The binder covered a patch of the bacterial phosphocarrier protein HPr made of two helical stretches and the loops beside them. It was a nanobody (VHH) of 124 residues, numbered here sequentially along the chain, as is the target. All structures and outcomes below are a structural model's predictions, plausible but never measured.

Target sequence: MPQQRVVRSIIVADPQGLHLRQAAECARVAAQFQCQISLKYGDRQAEDCRSPFDILQLGAGYGAEIIIEAVGPDAEQAVREIADILTSSYPA

Starting nanobody: QVQLVESGGGLVQTGDSLRLSCAASGRTFSIDVMGWFRQAPGKERELVAAIMWDGDSTYYADFAKGRFTISRDNAKNMLYLRMSSLKPEDTAVYYCAAIGEDNKGDWRTDPDYWGQGTQVTVSS

In silico complex, binder last:
């Protein structure tokens, strides 16, 4: 299968910024895919989206622009699902 | 709602190993992260290591990498810190800390729950 490289920019929608629950969900979802997924915020990068602590260390607040990059056979679906998590408001 | 009690501190020599334990009780099902902090005399409290309470992801401060290991036993509600190759600069009060599901602060500085601390002293 051809390897895919997908890059997408999203805006953090939760008023509290990226928080532990979102980071944990990203890590769980990322583990389901066979691509390398990274997140970038300004000069900071989480090289392995499977570590909630690395995601949190980005320090992304409300309105932060995050660049999602995935490389691998399922990269497009992975980016879509990670983007959905990162753009969620925390629902009741 | 969560109580944390540390044990295992003491006086040791440079190069020794020591294991700290932290017993958690109360609403432990609501904990997301457990961690160890330390505070040396005259210094700010600093994060040593953290672990996801419902997973295996860990974090270590640079000074701890390769020498310290954080682990947990959820069946016993215990958190551990194994410290090896101890140095005099590791002398500090070590605190167990927990971050609950409703936490609104910074996980690196604002845990919800703290233990009383256990003294670790490493002599030359």

The target's helices presented hydrophobic Leu20, Pro52, Phe53 and Leu56, with Arg21 and Gln57 nearby. At the start, the binder's Asp32 and Val33 (CDR1), Ala50, Met52, Ser57 and Tyr59 (CDR2) and Trp107 (CDR3) lay against this surface. Each step edited the parent sequence, meaning the best design so far, and was compared with it. Edited residues always belong to the binder.

## Step 1

With Ser57Ala in CDR2 and Glu101Arg and Arg108Lys in CDR3, predicted affinity rose. Ala57 kept serine's contact with the target's Phe53 and added Ser51, perhaps because a methyl suits an aromatic neighbour better than a hydroxyl. Arg101 packed against the target's Arg21, which glutamate had only grazed, despite the like charge of Arg28 nearby. Lys108 made no lasting contact, while the binder's Asp32 gained a salt bridge to Arg28. All three edits were carried forward.

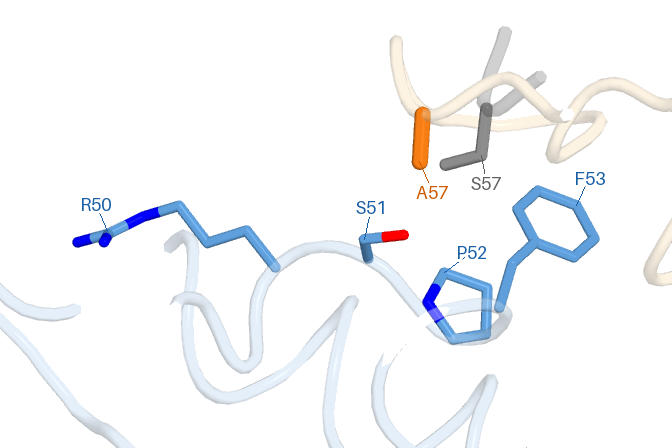
Ser57Ala beside target Ser51 and Phe53, with the old side chain gray, the new one orange and target residues blue. Only one of the repeated predictions is pictured each time, with dashes for its possible hydrogen bonds; the description keeps to bonds found in a majority of the models.

## Step 2

Ile99Leu and Trp107Phe, both in CDR3, sharply lowered predicted affinity. Ile99 had touched the target's Leu20, and Trp107 had spanned Leu20, Phe53 and Leu56. Both replacements stayed hydrophobic, yet the variant could not be placed reliably, and the old contacts do not explain why.

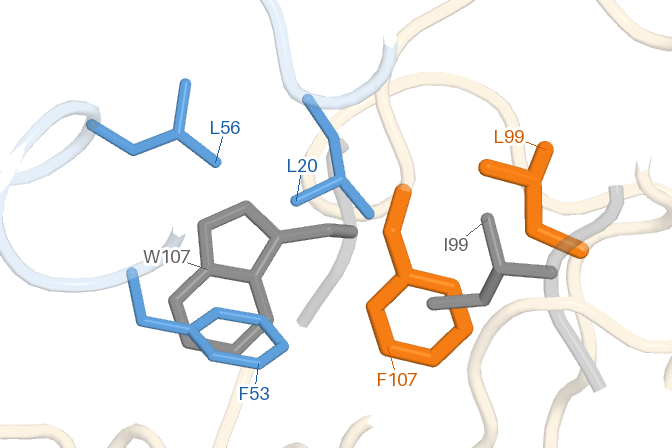
Trp107Phe and Ile99Leu with target Leu20, Phe53 and Leu56.

## Step 3

Predicted affinity fell steeply with Val33Met, Ala57Thr and Trp107Ile, one edit in each CDR. All three original residues had packed against the target's Phe53, and no dependable binding mode remained. Enlarging two small side chains while removing a broad ring may have spoiled the fit.

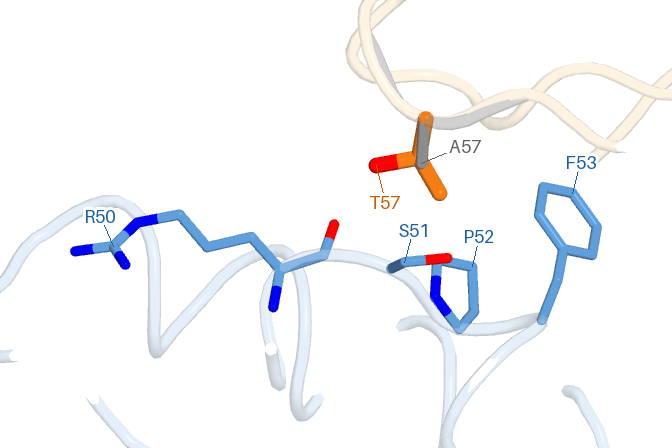
Ala57Thr overlaid on the parent's pose, near target Ser51 and Phe53.

## Step 4

Ala57Asp, Arg101Tyr and Lys104Asp brought a large fall in predicted affinity. In CDR3, Lys104 had lain against the target's Gln16 and hydrogen-bonded to the Pro91 backbone, a role that a short acid is unlikely to fill. Asp57 would also put charge beside Phe53, though the variant's placement was too uncertain to check.

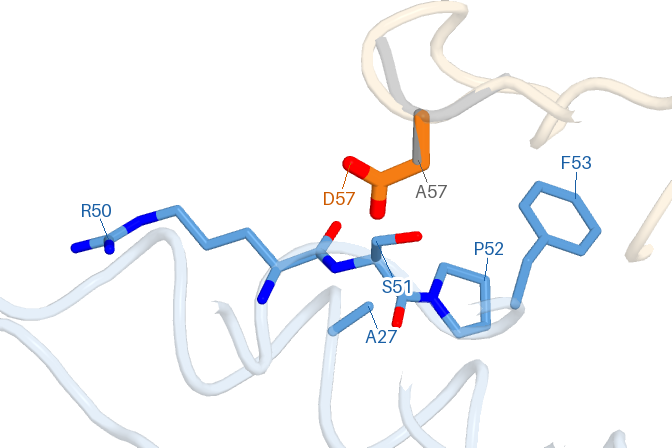
Ala57Asp overlaid on the parent's pose, near target Ser51, Pro52 and Phe53.

## Step 5

Three CDR3 edits, Arg101Lys, Asp102Asn and Lys104Ser, lowered predicted affinity. The model settled on no clear arrangement. Neutral asparagine could not keep Asp102's salt bridge with the target's Arg21, and serine probably lacked lysine's reach to Gln16 and Pro91.

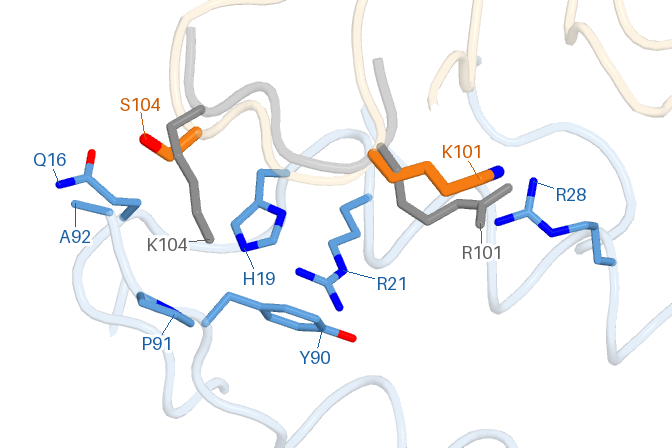
Lys104Ser and Arg101Lys with target Gln16, Arg21, Arg28 and Pro91.

## Step 6

Val33Ile, Ala50Pro and the reversion Ala57Ser sent predicted affinity far down. Each position had bordered the target's Phe53, and the new complex was poorly defined. Proline removes a backbone hydrogen-bond donor and may have distorted the strand at the base of CDR2.

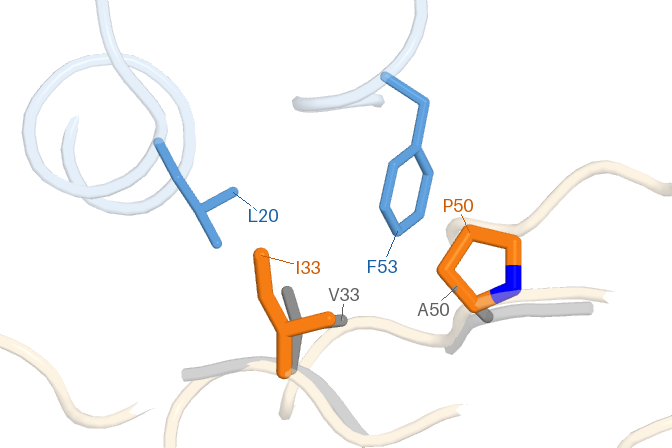
Val33Ile and Ala50Pro overlaid on the parent's pose, by target Leu20 and Phe53.

## Step 7

Predicted affinity fell with Val33Tyr and Lys104Phe. No trustworthy pose emerged, but tyrosine may have been too bulky for valine's place against the target's Leu20 and Phe53. Phenylalanine, for its part, has no side-chain donor to offer the Pro91 backbone.

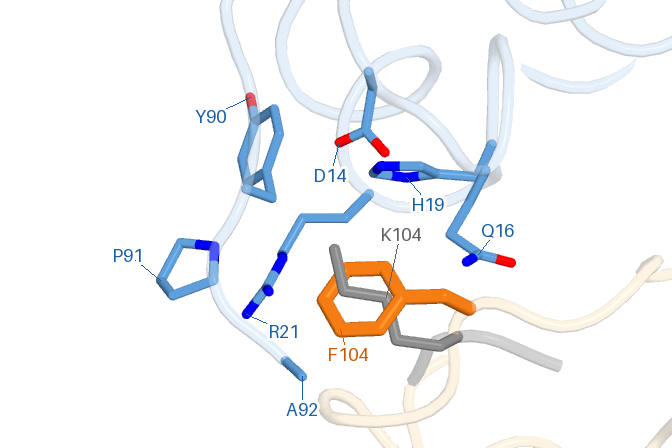
Lys104Phe with target Asp14, Gln16, His19 and Pro91.

## Step 8

Ala50Phe and Ile51Trp in CDR2, together with Arg101Gln, reduced predicted affinity. Ala50 had packed against the target's Phe53 and Ile51 had only brushed it, so two large rings may have crowded this spot. Glutamine removed the like charge near Arg28, but the variant still lacked a convincing placement.

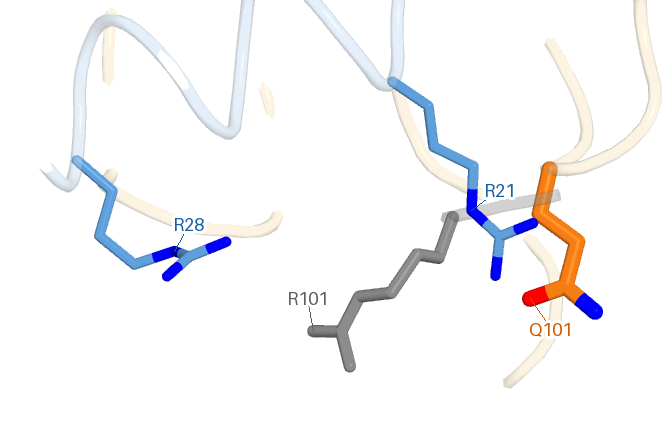
Arg101Gln with target Arg21 and Arg28.

## Step 9

The CDR2 edits Ile51Glu, Ala57Glu and Tyr59Trp led to a fall in predicted affinity. They put two acids and a larger ring around the target's Phe53, where Ala57 and Tyr59 had packed. Burying charge there would probably be costly, although the new contacts could not be determined.

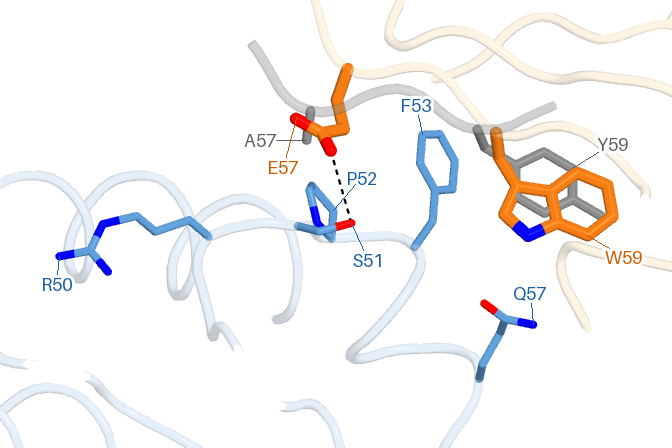
Ala57Glu and Tyr59Trp with target Ser51, Phe53 and Gln57.

## Step 10

Asp32Leu in CDR1, with Gly100Arg and Trp107Phe in CDR3, raised predicted affinity. Phe107 kept the target's Phe53 and Leu56, exchanging Leu20 for Gln57. Leu32 made no stable contact, and Arg100 only skimmed Leu20. Salt bridges from the binder's Asp32 and Asp54 to Arg28 disappeared, but its Met52 gained Leu20 and Phe53, and its Trp53 gained Ala24.

Better hydrophobic packing may have outweighed the lost charge pairs. Trp107Phe had also appeared in step 2, so its effect evidently could not be judged apart from its companions. This variant became the parent sequence.

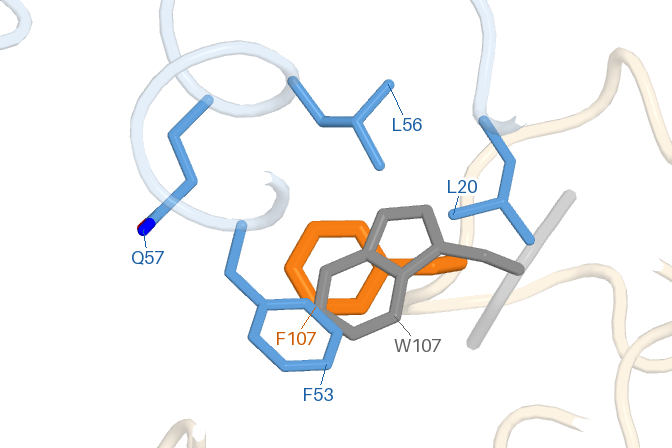
Trp107Phe with target Leu20, Phe53, Leu56 and Gln57.

## Step 11

Predicted affinity dropped heavily with Met52Leu, Lys104Asp and Lys108Phe, leaving the pose unresolved. In the new parent sequence, Lys104 formed a salt bridge with the target's Asp14, which aspartate would be expected to repel. Phenylalanine could not supply Lys108's hydrogen bond to Gln57, and branched leucine may have fitted Leu20, Pro52 and Phe53 less well than flexible methionine.

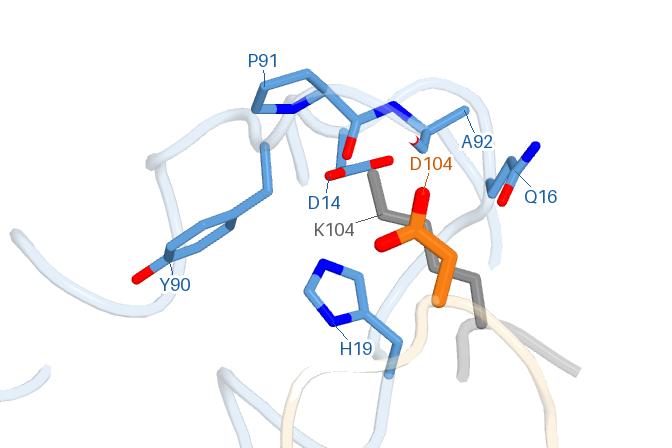
Lys104Asp overlaid on the parent's pose, near target Asp14, Gln16 and Tyr90.

## Step 12

Val33Lys, Met52Lys and Lys104Ser caused a steep fall in predicted affinity. The first two placed charges where nonpolar side chains had met the target's Leu20 and Phe53, and the third removed the partner of Asp14. Any of these could explain why no reliable complex was found.

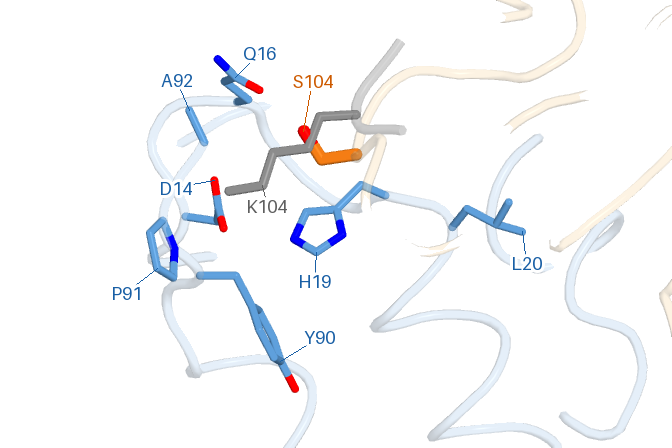
Lys104Ser overlaid on the parent's pose, near target Asp14, His19 and Tyr90.

## Step 13

With Thr58Lys in CDR2 and Ile99Val and Phe107Tyr in CDR3, predicted affinity fell a long way. Lys58, like threonine, hardly reached the target's Phe53, while Val99 packed more firmly against Leu20. Tyr107 kept Phe53 and Leu56 but lost Gln57. The binder's Lys108 also let go of Gln57, and its Met52 of Leu20, so the added hydroxyl may have disturbed neighbouring contacts.

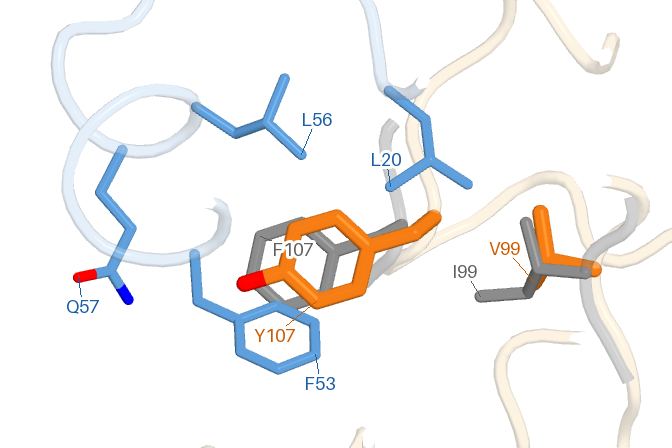
Phe107Tyr and Ile99Val with target Leu20, Phe53, Leu56 and Gln57.

## Step 14

Val33Tyr, Ala50Val and Ile99His greatly lowered predicted affinity. The first two enlarged residues beside the target's Phe53, and the third put a polar ring near Leu20. Crowding is a plausible cause, but the variant had no credible pose to confirm it.

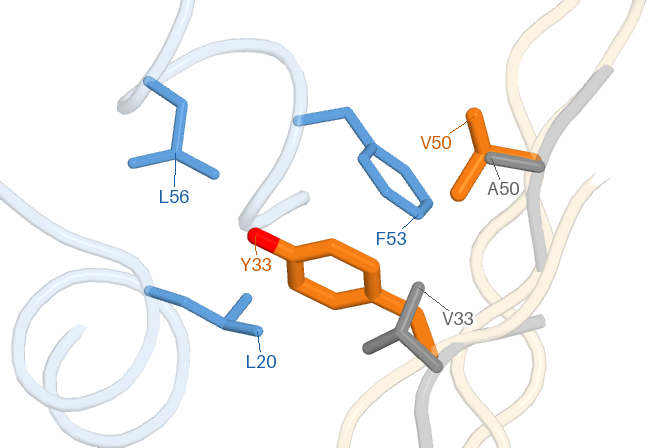
Val33Tyr and Ala50Val overlaid on the parent's pose, by target Leu20, Phe53 and Leu56.

## Step 15

Predicted affinity fell sharply after Ala57Tyr and Asp102His. Yet Tyr57 extended alanine's contacts to the target's Arg50 and Pro52 and hydrogen-bonded to the Arg50 backbone. His102 hydrogen-bonded to Arg21, which aspartate had only grazed in this parent sequence. The binder's Lys108 lost its hydrogen bond to Gln57, but the contacts do not account for so large a fall.

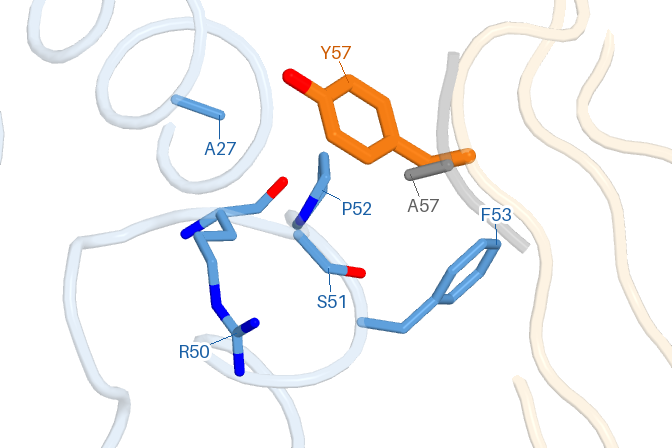
Ala57Tyr with target Arg50, Ser51, Pro52 and Phe53.

## Step 16

Val33Ile, Trp53Phe and Ala57Phe cut predicted affinity severely, and the binder's position became uncertain. Its Trp53 in CDR2 had covered the target's Leu20 and Ala24, which a smaller ring might do less well. The other two edits added bulk around the target's Phe53.

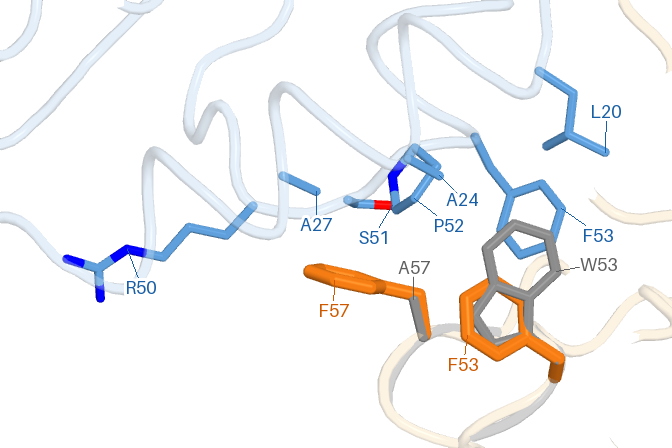
Ala57Phe and Trp53Phe overlaid on the parent's pose, near target Leu20, Ala24 and Phe53.

## Step 17

A large fall in predicted affinity followed Val33Asn, Ile51Thr and Thr58Asn. No well-defined complex was obtained. Ile51 and Thr58 had scarcely met the target, so suspicion rests more on the polar amide replacing valine against Leu20 and Phe53, though no variant isolated it.

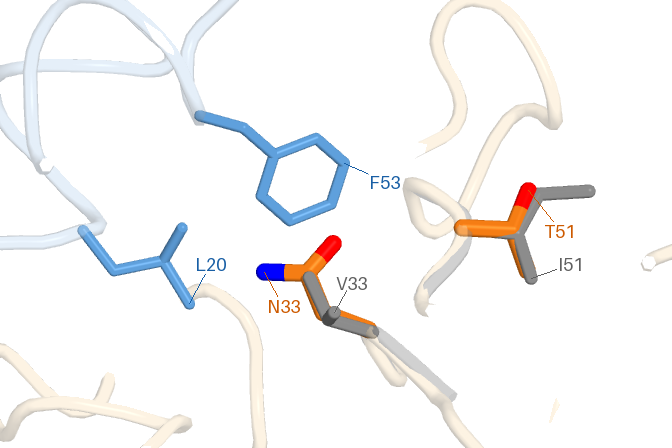
Val33Asn and Ile51Thr overlaid on the parent's pose, by target Leu20 and Phe53.

## Step 18

Ile99Leu and Pro111Phe, both in CDR3, raised predicted affinity. Leu99 packed against the target's Leu20, which isoleucine had only brushed, and the binder's Arg101 regained contact with Arg21. Position 111 made no lasting target contact either way, so any effect was probably through loop shape. Both edits were kept. Leu99 and Phe107, unfavorable together in step 2, were thus accommodated in a different background.

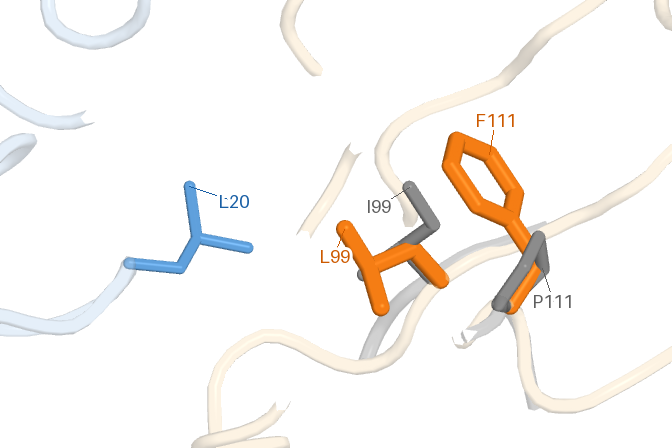
Ile99Leu and Pro111Phe with target Leu20.

## Step 19

Ala50Leu and Arg101Tyr produced a steep fall in predicted affinity. Leu50 still packed against the target's Phe53 and Tyr101 against Arg21, so the contacts offer no explanation. The parent sequence was retained.

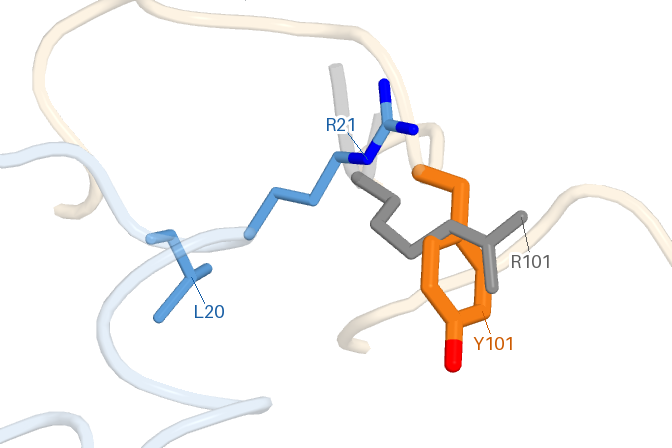
Arg101Tyr with target Leu20 and Arg21.

## What the predictions favor

The best design came from step 18 and carried the edits of steps 1, 10 and 18. Its predicted affinity was far above the start's, with moderate confidence in the modelled interface.

Final nanobody: QVQLVESGGGLVQTGDSLRLSCAASGRTFSILVMGWFRQAPGKERELVAAIMWDGDATYYADFAKGRFTISRDNAKNMLYLRMSSLKPEDTAVYYCAALRRDNKGDFKTDFDYWGQGTQVTVSS

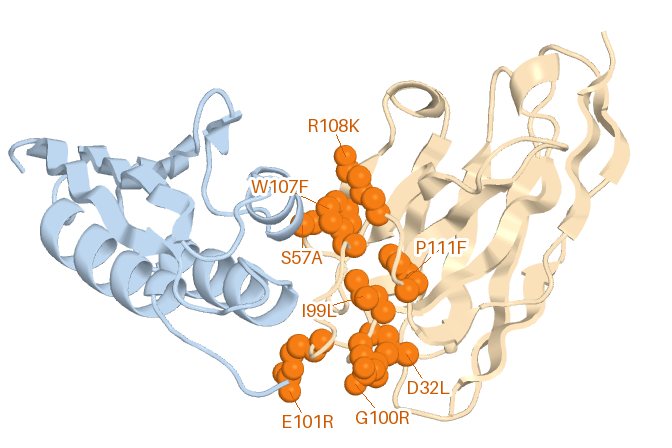
The final complex, with the target pale blue, the binder pale orange and side chains differing from the start as orange spheres.

Since edits always came in groups, preferences at single positions are inferences. The predictions favor a close, largely nonpolar fit around the target's Leu20 and Phe53. In the binder, that means small side chains at Val33, Ala50 and Ala57, flexible Met52, aliphatic Leu99, and aromatic Trp53, Tyr59 and Phe107.

At the rim, they favor Lys104 reaching the target's Asp14 and Tyr90 backbone, Lys108 hydrogen-bonding to Gln57, and Arg101 and Asp102 meeting Arg21, the latter through a salt bridge. Salt bridges to Arg28 appeared dispensable.

They weigh against added bulk or polarity at binder positions 33, 50 and 57, charge against the hydrophobic patch, and replacing Lys104. Extra contacts alone did not ensure higher predicted affinity.